Engineer: The target is a Bacillota fructose PTS transporter subunit IIB, or one domain of it: MLAVTACPTGIAHTYMSAEALEEKAKQMGITIIVETDGSGGTKNAPTAKEIEECEAIIVAADKNVEMARFDGKPVIQVKVAD

The starting design is a 63-residue minibinder: SNFEEFLDLLKEDEETFAAILKELKSAIKETEDEKIKKKLMKFYKVFSEVYEELKEKKEEEKG

The predicted pose of the binder on its target:
Amino acid sequence: MLAVTACPTGIAHTYMSAEALEEKAKQMGITIIVETDGSGGTKNAPTAKEIEECEAIIVAADKNVEMARFDGKPVIQVKVAD
Amino acid sequence: SNFEEFLDLLKEDEETFAAILKELKSAIKETEDEKIKKKLMKFYKVFSEVYEELKEKKEEEKG
């Protein structure tokens, strides 16, 4: 399982891009959870159980993300919109 | 217009996926655990295929 967290200006600005990522992953037998962290709050946040089951976390956000949730997990941090 | 705004958002998504692919490629190169490396390669393939789809969709909408 892979969890990906980004604000709406981060990993996926369109619902189409987010849905394409999740669907493609499912077709390949990979589970990807896409969380968005915007001014309206966190959306589709992975549960503590889902985070524990993740093999890697990709953080692609231009804002502060609560990183304590991912303690002990491999985190790949990607700088967005540079 | 809303259409041009949508194309701008697709371009930003395209750039974000390109950055993710670059970081995944680096992680794959640096990872010594073969089991983890194989999983990262699968993640790379997922993002790569979506990245190509975003580029094709942007060209279709632009055309």

How does it sit?

Analyst: Two helices lie against the target. Binder F17, I20, L24 and F47 cover a hydrophobic patch around target I11, L21 and I58, flanked by polar contacts to target H13, K24 and E55. These structures and all effects on binding are computed estimates, not measurements.

Engineer: What do F17->Y, L24->M and L40->N do?

Analyst: They give a predicted loss, with no reliable placement on the target. In the parent, F17 rests on target I11 and L21, L24 meets target I58, and L40 grazes target I76. Added polarity may suit these greasy surfaces poorly.

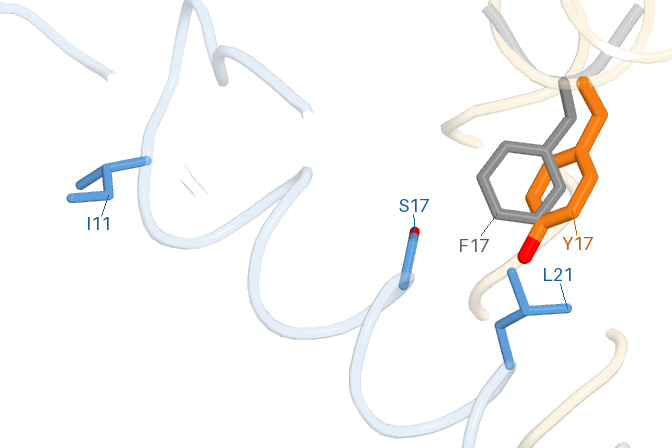
F17->Y near target I11, S17 and L21, with the old side chain gray, the new one orange and target residues blue. Only one of the repeated predictions is pictured each time, with dashes for its possible hydrogen bonds; the description keeps to bonds found in a majority of the models.

Engineer: And D13->Y, I20->S and E53->W?

Analyst: This variant is expected to hurt, and its docking is uncertain. It replaces D13, which hydrogen-bonds to target H13, T14 and S17; I20, which covers target I11, I58 and V78; and E53, which pairs with target K24. Any of these could matter.

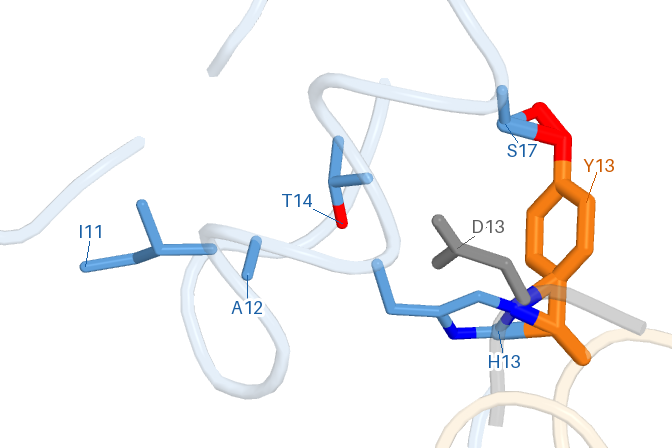
D13->Y beside target I11, A12, H13, T14 and S17.

Engineer: What about F47->L alone?

Analyst: It is predicted to be harmful, leaving no dependable pose. The helix 2 ring spans target I11, L21 and I58, and the smaller leucine probably cannot fill that space.

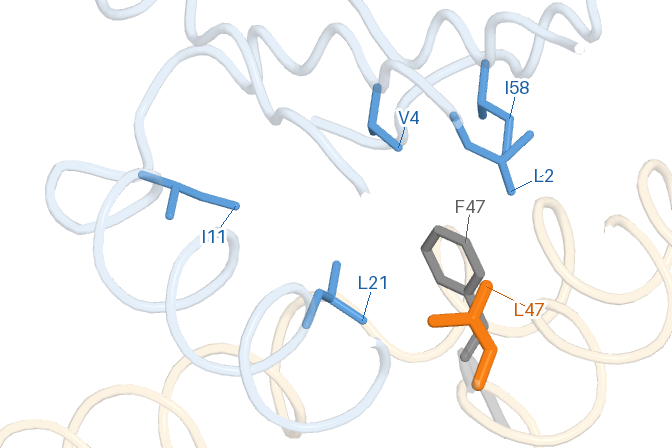
F47->L among target L2, V4, I11, L21 and I58.

Engineer: How do F17->Y, I20->L and L24->F fare?

Analyst: They are expected to hurt, and no convincing complex forms. All three face the hydrophobic patch from helix 1, so shape may matter alongside greasiness, though F17->Y appears again and could be responsible.

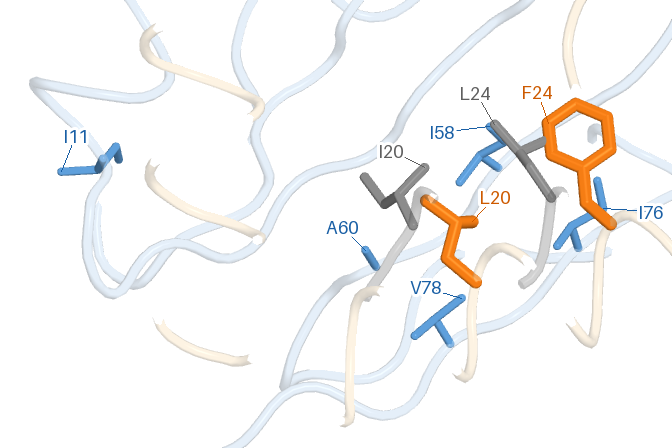
I20->L and L24->F near target I11, I58, A60, I76 and V78.

Engineer: What happens with F6->W, E12->P, K45->P and K57->E?

Analyst: They are predicted to be harmless, without a gain, so the parent stays. W6 keeps target M16 but loses T14, P12 drops the hydrogen bond to target H13, P45 only brushes target M28, and E57 leaves target M16. These contacts seem dispensable.

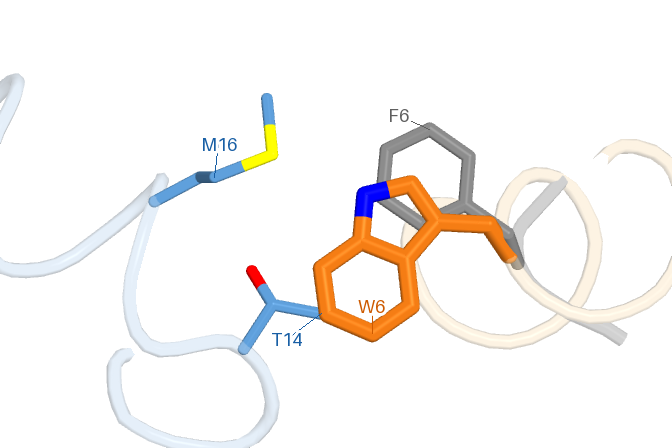
F6->W beside target T14 and M16.

Engineer: And K39->T, in helix 2?

Analyst: That is a predicted gain, and it becomes the parent. The salt bridge to target E55 turns into a hydrogen bond, while binder I36, L40 and F43 settle against target P74, I76 and I58, respectively, and F43 leaves target I30. The shorter side chain may let the helix seat better.

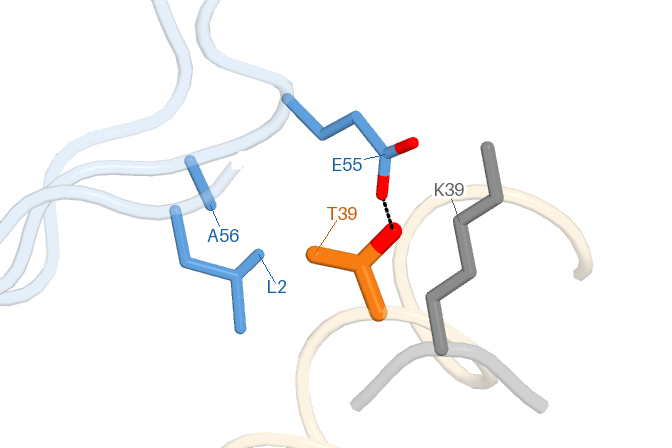
K39->T near target L2, E55 and A56.

Engineer: What does K45->A do?

Analyst: No real change is predicted, and it is not kept. Lysine leans on target M28 while alanine hardly reaches it, so that contact probably contributes little.

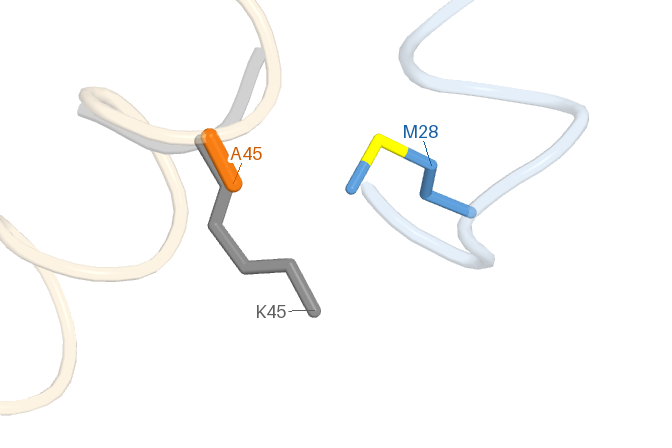
K45->A beside target M28.

Engineer: How about F6->I, E12->Q and E23->Y?

Analyst: These are predicted to be neutral, leaving the parent in place. I6 loses target T14, Q12 gives up the hydrogen bond to target H13, and Y23 rests on target V78 as glutamate does. Helix 1's early positions again look tolerant.

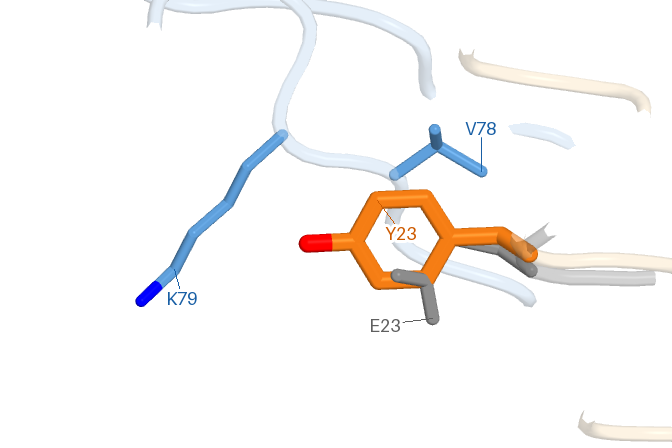
E23->Y near target V78 and K79.

Engineer: And L9->E by itself?

Analyst: It is expected neither to help nor to hurt, and is not adopted here. Both side chains lie against target H13, which apparently needs no hydrophobic partner.

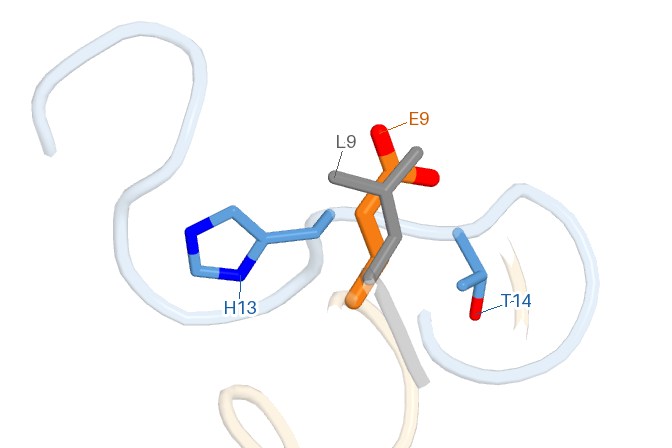
L9->E beside target H13 and T14.

Engineer: What comes of I36->L and F43->L?

Analyst: The pair is predicted to be helpful and carries forward. Position 36 stays on target P74. F43 touches target L2, V4, A56 and I58, whereas L43 keeps only L2. The contacts do not explain the gain.

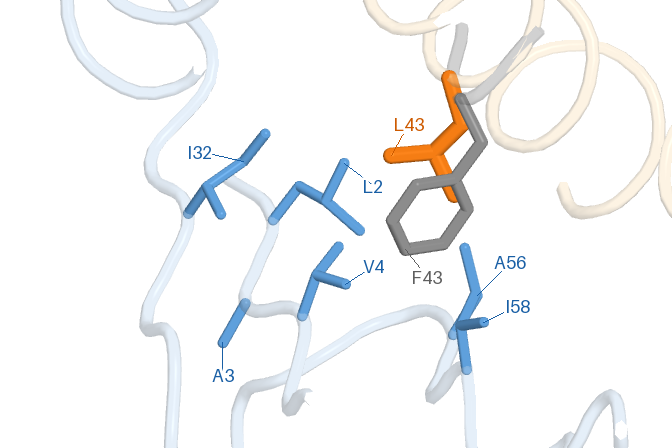
F43->L among target L2, A3, V4, I32, A56 and I58.

Engineer: What about L9->Q and L43->Q?

Analyst: They are predicted to be harmless but no better, so the parent stands. Q9 stays on target H13. Q43 trades target L2 for I58 and hydrogen-bonds to the target's A56 backbone, which may offset placing an amide among hydrophobic residues.

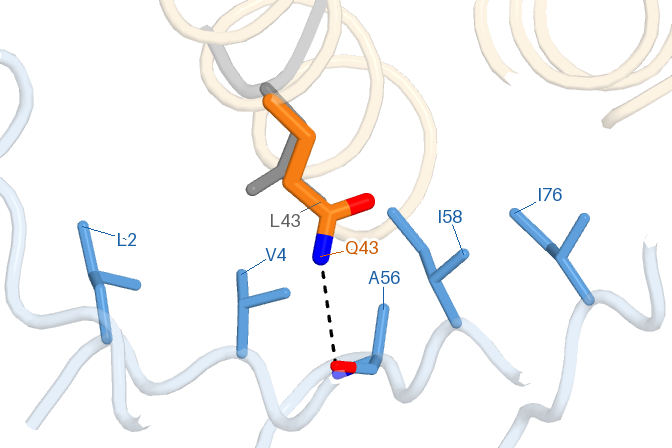
L43->Q near target L2, V4, A56, I58 and I76.

Engineer: And T16->Q with L24->Y?

Analyst: The result is a large predicted loss, with no trustworthy pose. T16 only skims target I11, A60 and V80, and L24 sits on target I58. Either larger replacement might crowd the interface.

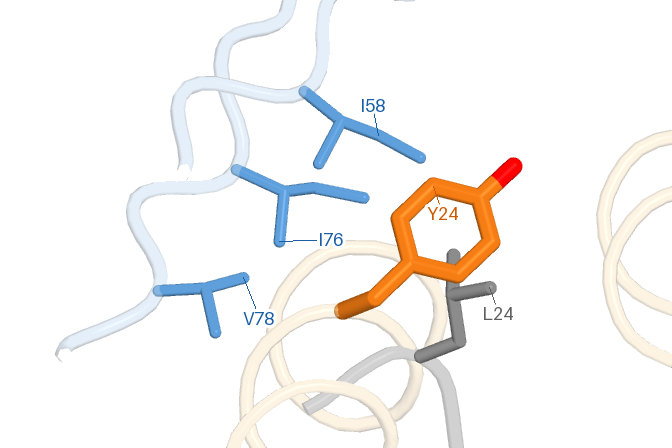
L24->Y, with the variant laid onto the parent's pose, near target I58, I76 and V78.

Engineer: How do L9->E, E12->R, F47->Y and E53->D fare?

Analyst: They are expected to help, and all enter the parent. Y47 keeps target L21 and I58, loses I11 and hydrogen-bonds to target T5. E9 adds a hydrogen bond to target H13, R12 grazes target G10 instead of H13, and D53 loosens the pairing with target K24. Tyrosine preserves the ring that leucine lacks, but no edit can take sole credit.

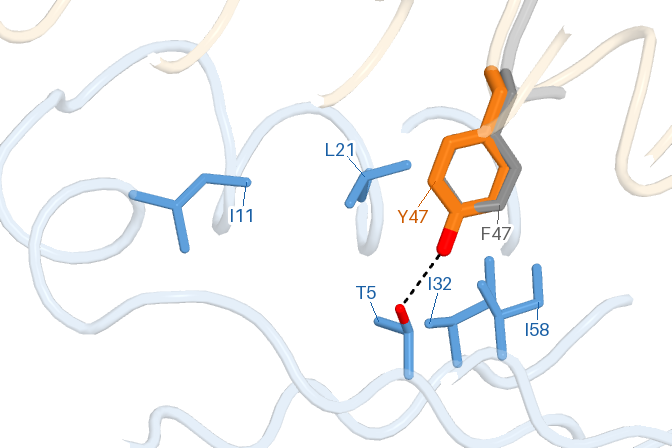
F47->Y among target T5, I11, L21, I32 and I58.

Engineer: What does L54->N do?

Analyst: It is predicted to be harmful and is dropped. L54 lightly touches target M16 and S17, and asparagine makes no lasting contact. So small a change hardly explains the loss, though asparagine's poor fit in helices may contribute.

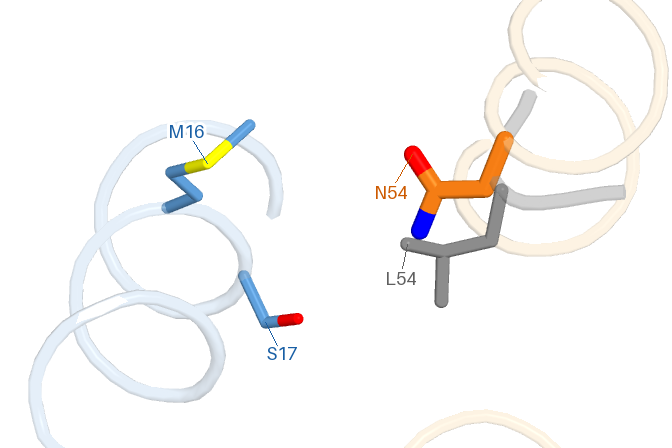
L54->N near target M16 and S17.

Engineer: And E23->R, L40->Y and E49->S?

Analyst: Together they bring a predicted gain and form the new parent. R23 stays on target V78 and adds a hydrogen bond to the target's Q77 backbone. Y40 extends from target I76 to A56. S49 still touches target K24, without the salt bridge. Better coverage around that target strand may be the reason.

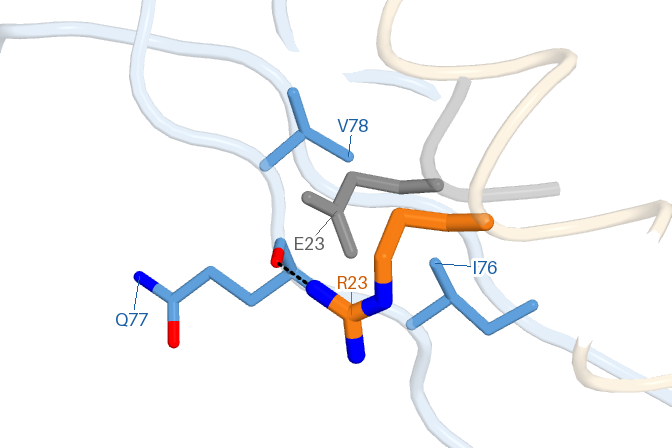
E23->R beside target I76, Q77 and V78.

Engineer: What about A19->L, L24->S and Y40->D?

Analyst: They are expected to hurt badly, and the binder finds no settled position. A19 barely reaches target V78, L24 covers target I58 and I76, and Y40 covers target A56 and I76. Small polar replacements probably leave this surface bare, though the bulkier L19 could also interfere.

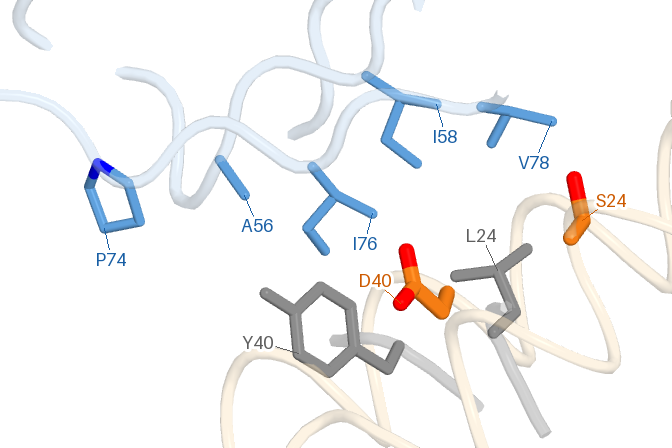
Y40->D and L24->S near target A56, I58, P74, I76 and V78.

Engineer: Which design is best overall?

Analyst: The one carrying L9->E, E12->R, E23->R, I36->L, K39->T, L40->Y, F43->L, F47->Y, E49->S and E53->D. It is a large predicted gain over the start, with a confidently modelled interface. Its sequence is: SNFEEFLDELKRDEETFAAILKRLKSAIKETEDEKLKKTYMKLYKVYSSVYEDLKEKKEEEKG

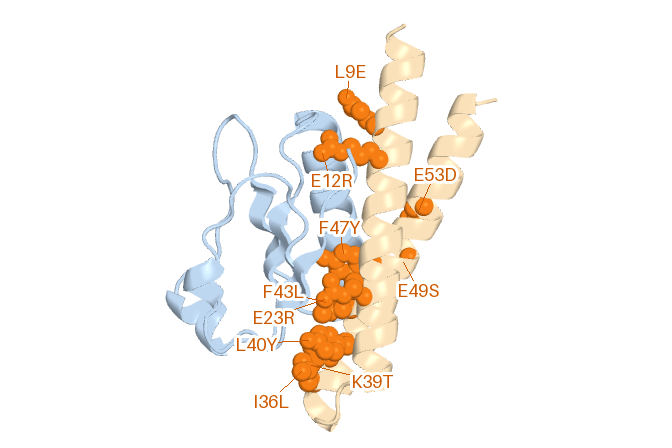
The final complex, with the target pale blue, the binder pale orange and side chains that differ from the start as orange spheres.

Engineer: So what does this target want from a binder?

Analyst: The predictions favor a hydrophobic center: binder F17, I20, L24 and an aromatic residue at 47 over target L21, I58, I76 and V78. Binder V46 and V50 cover the target helix around K24, while L36 and Y40 extend toward target P74 and I76.

Around that center, they favor polar partners: threonine at 39 for target E55, D13 for target S17, R23 for the target's Q77 backbone, and D53 for target K24, whose salt bridge reappears in the final model. Only threonine's benefit is isolated. Binder positions 6, 9, 12, 43 and 45 look tolerant.

They argue against leucine at 47 and asparagine at 54. Changing binder 17, 20 or 24 also looks risky, since every such variant is a predicted loss, though always alongside other edits.